User: The target is a cold-shock protein from Clostridia: MSETKCGTVKWFSAKKGYGFVTGEDGEDYFAHFSQIKMEGFKRLSGKQPVQFEVGADENGREIAVNIVPLTTGEEA

The starting binder is: EEEEEEEEEEEENELERRIYLKTQRRLMPIIKIIEKLNKSGKINLSIGEMIKILMKLWEILWEKALKEVLSS

Computed backbone of the complex, before any changes:
């Protein structure tokens, strides 16, 4: 149902609790820690591969929603 | 101008992790409450509005946690 994209973390600031991910389409999506789907410690690292859905706020800012960190892929 | 210190970054990362974890723990219950109210229709926040609120709370709680860690 939801559109899902893959990308990598561009940067993530622990001090601010947000960062950006770059999708495979080359677009940057705002990534807030509240959208990270993992238990416990929610944090992203630079260059970390992620899967996410695209959302937007009412101003049209593209937001990475339901961000799932990819730990191990088949292509590793 | 940029800070590229390998070993000191490791220790700063540990301090940063403690502050980050403390801040996240305090904000998680608030996030759950907001999500619950939003789902029940008692409030109506878009994802962007929710994130803006959480960003402001994050800054406040981060600064508080930072002071606590540095003061202990």
């Amino acid at each position: 149902m939801s559109e899902t994209k893959c990308g990598t973390v561009k940067w993530f600031s622990a001090k601010k609790g947000y960062g950006f991910v770059t999708g495979e389409d080359g677009e940057d999506y705002f990534a807030h820690f509240s959208q990270i789907k993992m238990e416990g410690f929610k944090r992203l690292s630079g260059k970390q591969p992620v899967q996410f859905e695209v959302g937007a706020d009412e101003n049209g800012r593209e937001i990475a929603v339901n961000i799932v960190p990819l730990t191990t892929g088949e292509e590793a | 101008e940029e800070e590229e210190e390998e070993e000191e970054e490791e220790e700063e990362n540990e301090l940063e992790r403690r502050i980050y974890l403390k801040t996240q723990r305090r904000l998680m219950p608030i996030i759950k409450i907001i999500e619950k109210l939003n789902k029940s229709g008692k409030i109506n926040l878009s994802i962007g509005e929710m994130i803006k609120i959480l960003m402001k709370l994050w800054e406040i709680l981060w600064e508080k946690a930072l002071k606590e860690v540095l003061s202990s």

Advisor: All structures and binding outcomes here are computed predictions, not measurements.

User: What do the binder mutations I47R, I51S and K52R do together?

Advisor: Ile47 rests against the target's Gln35, and Ile51 against its Phe30, His32 and Ile63, while Lys52 has no stable contact. The variant ranks lower than the start, with no reliable bound structure. Making two hydrophobic contact residues polar is the likely cause.

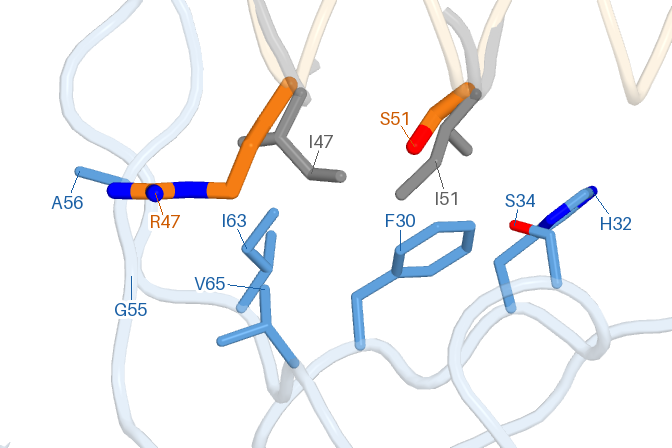
I51S and I47R near target Phe30, His32 and Ile63, with old side chains gray, new ones orange and target residues blue. Here and below, any dashes link polar atoms that lie close in one sampled model; some don't hold up in repeat predictions, and the text doesn't count them.

User: What about K52R alone?

Advisor: Replacing just this unengaged lysine leaves predicted binding essentially unchanged, so the start remains the best design so far. Arg52 only grazes target Glu58. This points to the isoleucine mutations as the previous trial's problem.

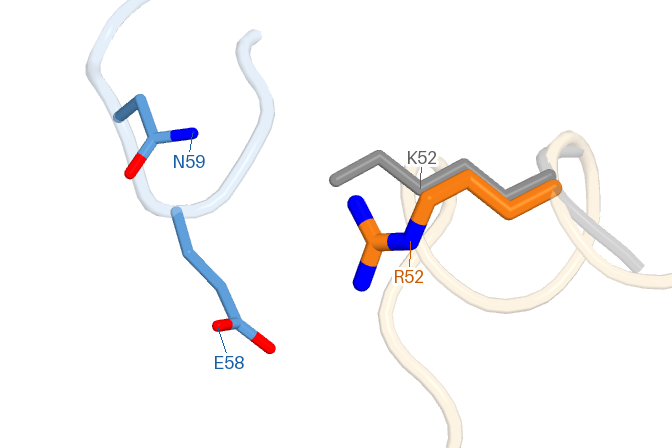
K52R beside target Glu58 and Asn59.

User: How does Y20A fare?

Advisor: Tyr20, in the binder's second helix, touches target Phe12, Ala14, Phe41, Lys42 and Arg43, and hydrogen-bonds to the Lys42 backbone. Predicted binding is greatly improved, and the mutation is carried forward. Ala20 touches only Phe41. Despite its many contacts, the bulky ring may have kept the helix from settling against the target.

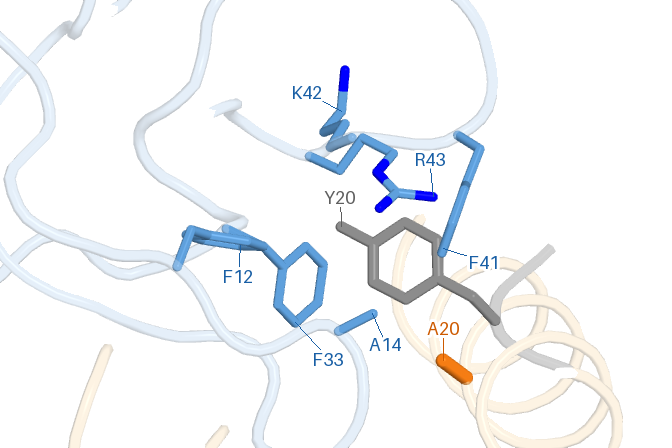
Y20A among target Phe12, Ala14, Phe41, Lys42 and Arg43.

User: And adding E5A?

Advisor: Glu5, in the first helix, makes no lasting contact with the target. The design ranks about level, and the mutation is not kept. Ala5 makes none either, which probably explains the indifference.

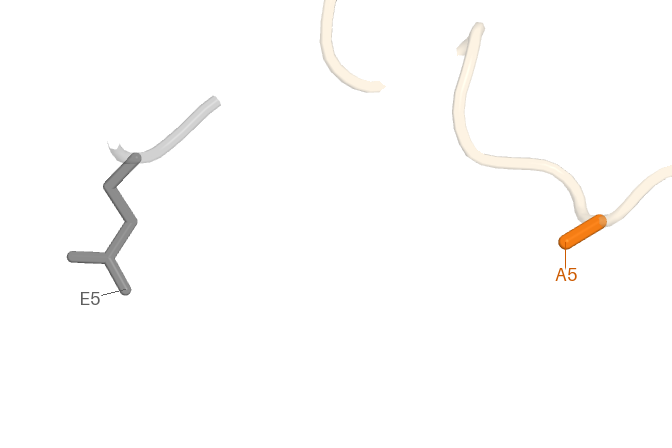
E5A, with the old binder laid onto the new pose and no target residue close enough to draw.

User: What happens with E1S, E4R and L21R?

Advisor: Glu1 and Glu4, at the binder's N-terminal end, do not engage the target, while Leu21 in the second helix lies against target Phe41. This variant ranks higher and becomes the best design so far, with all three mutations. Arg21 still meets Phe41, and Ser1 and Arg4 find no partner, so the contacts do not explain the gain.

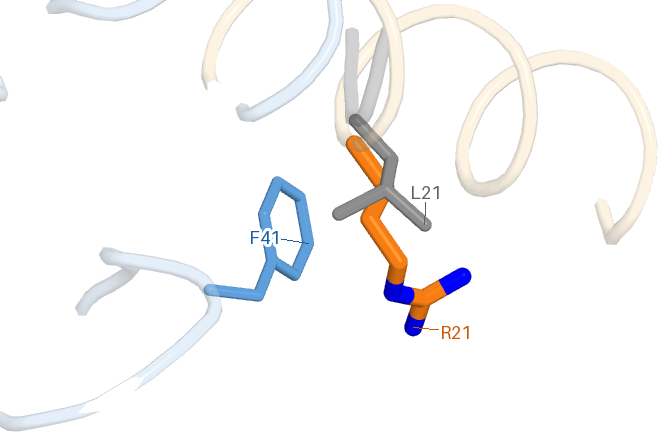
L21R next to target Phe41.

User: What if that arginine becomes methionine, R21M?

Advisor: Arg21 leans on target Phe41. Predicted binding is about the same, so arginine stays. Met21 reaches the same ring, suggesting that this contact needs no positive charge.

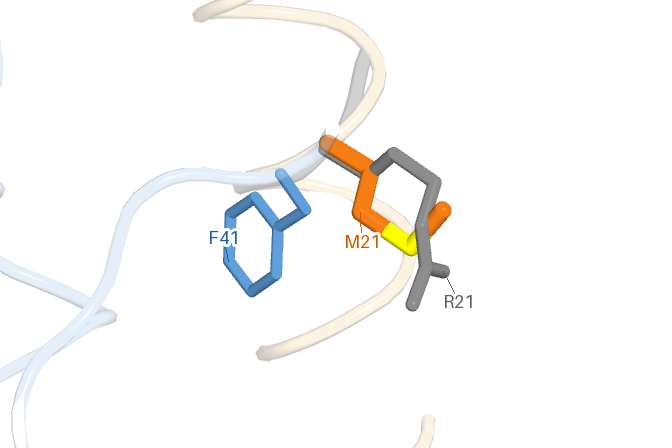
R21M next to target Phe41.

User: How does K52R behave in this background?

Advisor: Lys52, in the third helix, now forms a salt bridge with target Glu58. The ranking hardly moves, and lysine is retained. Arg52 has no persistent contact, so the bridge seems to contribute little.

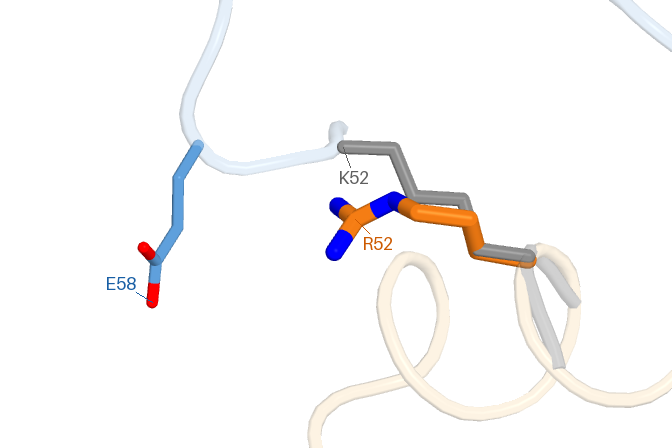
K52R beside target Glu58.

User: What does W62E do?

Advisor: Trp62, in the third helix, lies against target Lys15. The mutation is expected to reduce affinity sharply and is dropped. No dependable pose emerges. Glutamate could in principle pair with lysine, but it probably cannot replace a broad aromatic face covering the lysine's hydrocarbon chain.

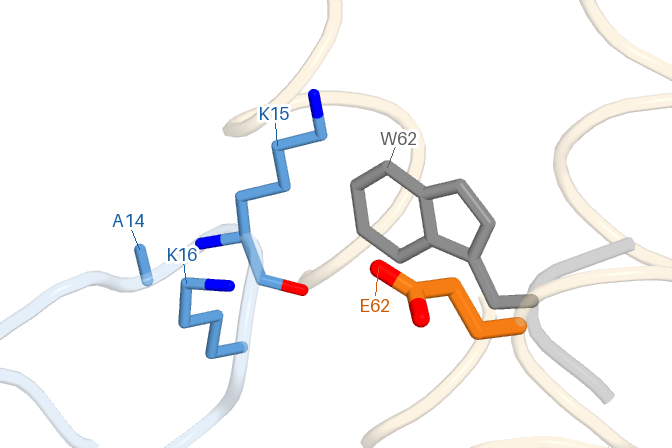
W62E laid onto the earlier design's pose, near target Ala14, Lys15 and Lys16.

User: How about Q24I, I31T and I47L?

Advisor: In the second helix, Gln24 touches target Phe33, Phe41 and Lys42 and hydrogen-bonds to the Lys42 backbone, while Ile31 also meets Phe33. In the third, Ile47 contacts target Gln35 and Val65. The combination ranks far lower and cannot be placed reliably on the target. Isoleucine cannot make glutamine's side-chain hydrogen bond, threonine offers less nonpolar surface, and leucine branches differently. Any of these could contribute.

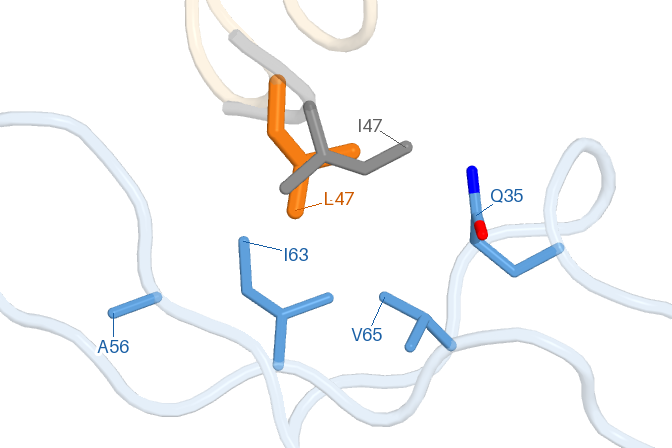
I47L near target Gln35, Ile63 and Val65.

User: And E16W, I51L and W62Y?

Advisor: Glu16, in the second helix, forms a salt bridge with target Lys15, which binder Trp62 also touches. Ile51 sits against target His32 and Ile63. Predicted binding is greatly reduced, leaving the bound arrangement uncertain. Changing both of these Lys15 partners may be costly, though the effect cannot be separated from that of Leu51.

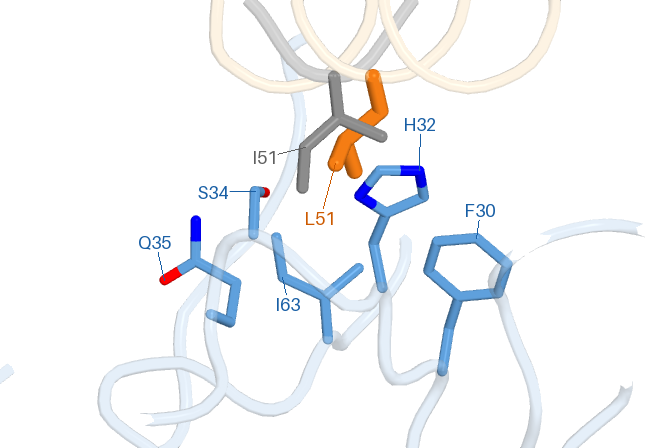
I51L near target Phe30, His32 and Ile63.

User: What comes of restoring leucine with R21L?

Advisor: Arg21's partner is target Phe41. Affinity is expected to stay about the same, and arginine remains. Leu21 keeps that contact. The earlier gain from E1S, E4R and L21R is therefore hard to credit to Arg21 alone.

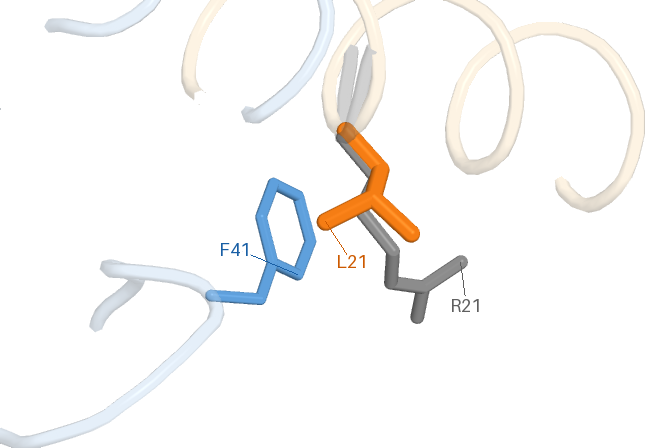
R21L next to target Phe41.

User: What about S1W, I31F and W58E?

Advisor: Ser1 is free of the target, and Ile31 touches target Phe33. Trp58, in the third helix, covers target Lys15, Lys16, Gly17 and Phe33 and hydrogen-bonds to the Lys15 backbone. The variant ranks lower. Trp1 stays unengaged, Phe31 meets target Ser34, and Glu58 only brushes target Lys16, Gly17, His32 and Phe33. Binder Met28 picks up target Phe33 and Ser34, while Ala20 loses target Ala14. Losing Trp58's packing and hydrogen bond is a plausible cause, but the trial does not isolate it.

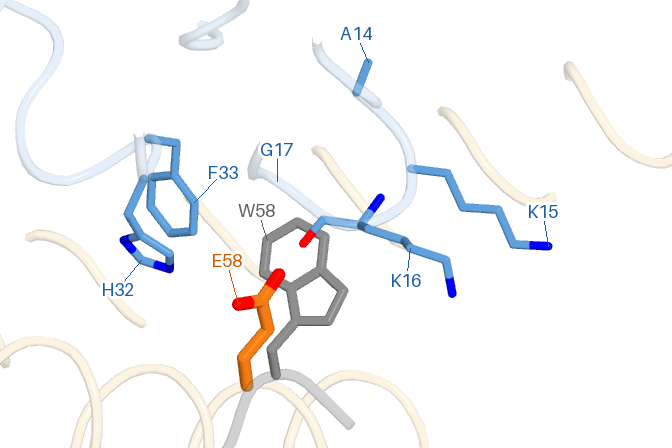
W58E among target Lys15, Lys16, Gly17 and Phe33.

User: How do A20I, E49N and W62S turn out?

Advisor: Ala20 sits against target Ala14 and Phe41. In the third helix, Glu49 skims target Glu58 and Trp62 covers target Lys15. These mutations are expected to reduce affinity greatly, and no trustworthy pose results. Removing Trp62 might suffice, judging by W62E, and isoleucine may also crowd position 20.

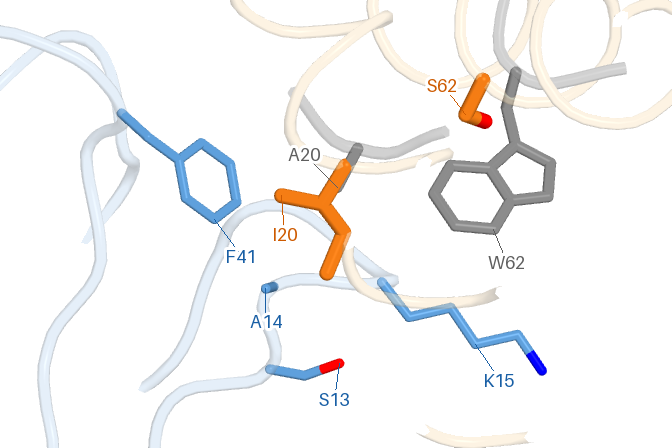
A20I and W62S laid onto the earlier design's pose, near target Ala14, Lys15 and Phe41.

User: And A20V, L27K and I51T?

Advisor: Ala20 meets target Ala14 and Phe41, Leu27 in the same helix meets target Phe33, and Ile51 meets target His32 and Ile63. The design ranks far lower, with its new contacts unresolved. Extra bulk at 20, a charge at 27 and a smaller polar group at 51 could each disturb nonpolar packing.

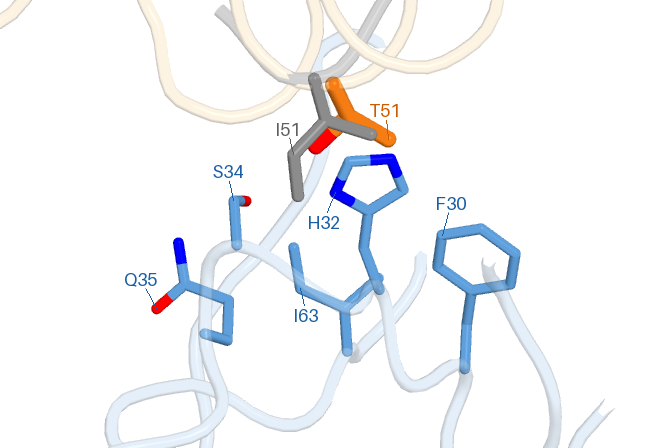
I51T near target Phe30, His32 and Ile63.

User: What does M55W change?

Advisor: Met55, in the third helix, nestles against target Tyr18, Phe30 and His32. Predicted binding is reduced. Trp55 keeps Tyr18 and Phe30 but loses His32. Elsewhere, binder Ile47 gains target Ile63 and Ile51 gains target Phe30, while Ala20 loses target Ala14. Flexible methionine probably fits these aromatic rings better than a large, rigid side chain that shifts the binder.

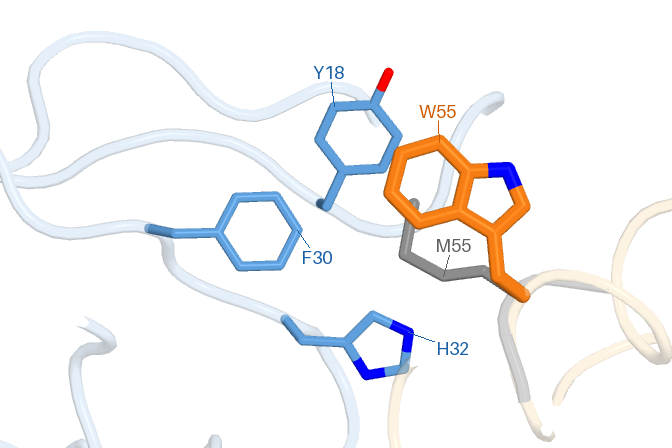
M55W against target Tyr18, Phe30 and His32.

User: How about R4E, E9G and R21E?

Advisor: Arg4 and Glu9, in the first helix, have no regular target partners, and Arg21 touches target Phe41. Predicted binding is roughly unchanged, so these are not adopted. Glu4 and Gly9 stay off the interface, and Glu21 still reaches Phe41, though Ala20 loses target Ala14. Charge at positions 4 and 21 appears to matter little.

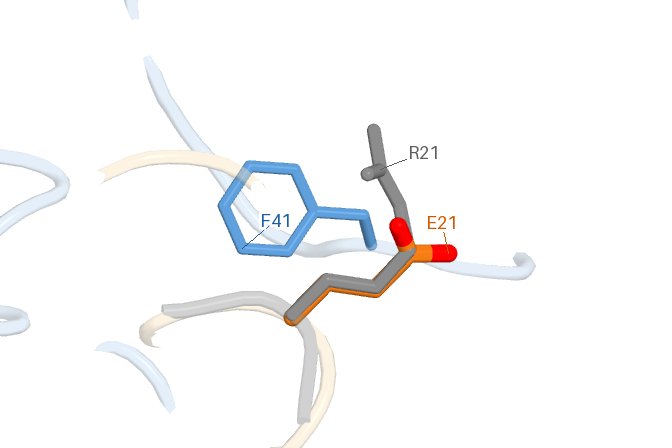
R21E next to target Phe41.

User: What happens with E5W, Q24W and M28Y?

Advisor: Glu5 is off the interface. Gln24 contacts target Phe33, Phe41 and Lys42, with its hydrogen bond to the backbone, and Met28, a turn further along, also touches Lys42. The variant ranks far lower. Trp24 touches target Phe33, Gly40, Phe41 and Lys42 but lacks the hydrogen bond, and neither Trp5 nor Tyr28 holds a contact. Target Lys15 loses its salt bridge to binder Glu16 and its packing with Trp58, and Ile47 leaves target Gln35. The larger rings at 24 and 28 may push the interface out of register.

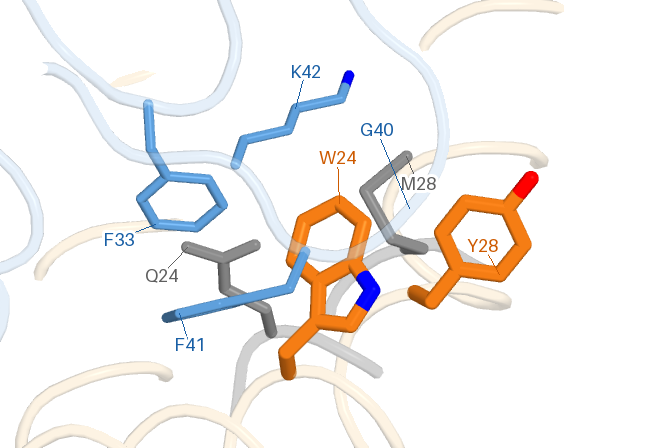
Q24W and M28Y near target Phe33, Gly40, Phe41 and Lys42.

User: Which design is best overall?

Advisor: The one carrying E1S, E4R, Y20A and L21R, which ranks far higher than the start and has a confidently predicted interface: SEEREEEEEEEENELERRIARKTQRRLMPIIKIIEKLNKSGKINLSIGEMIKILMKLWEILWEKALKEVLSS

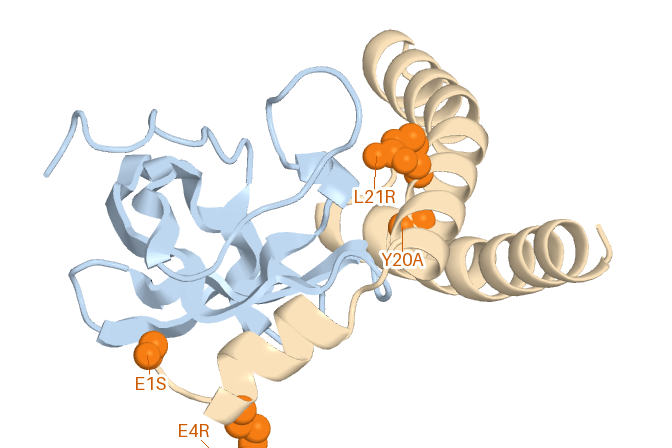
The final complex, with the target pale blue, the binder pale orange and side chains that differ from the start as orange spheres.

User: What does this target want from a binder?

Advisor: The predictions favor a mostly nonpolar face formed by the binder's second and third helices. Single mutations give the clearest evidence: small alanine at 20 facing target Ala14 and Phe41, flexible methionine at 55 against target Tyr18, Phe30 and His32, and tryptophan at 62 over target Lys15.

Less certainly, because they changed only in combinations, the predictions favor keeping Gln24 and Trp58, which pair packing with hydrogen bonds to the target's backbone. The same goes for hydrophobic Leu27 and Ile31 on target Phe33, Met28 on target Lys42, Ile47 on target Gln35 and Val65, and Ile51 on target His32 and Ile63.

Position 21 accepts arginine, methionine, leucine or glutamate, and 52 accepts lysine or arginine. The changes to avoid, as modelled, are bulky rings at 20 or 55, and probably at 24 or 28, and charged or small polar replacements for the interface tryptophans and isoleucines.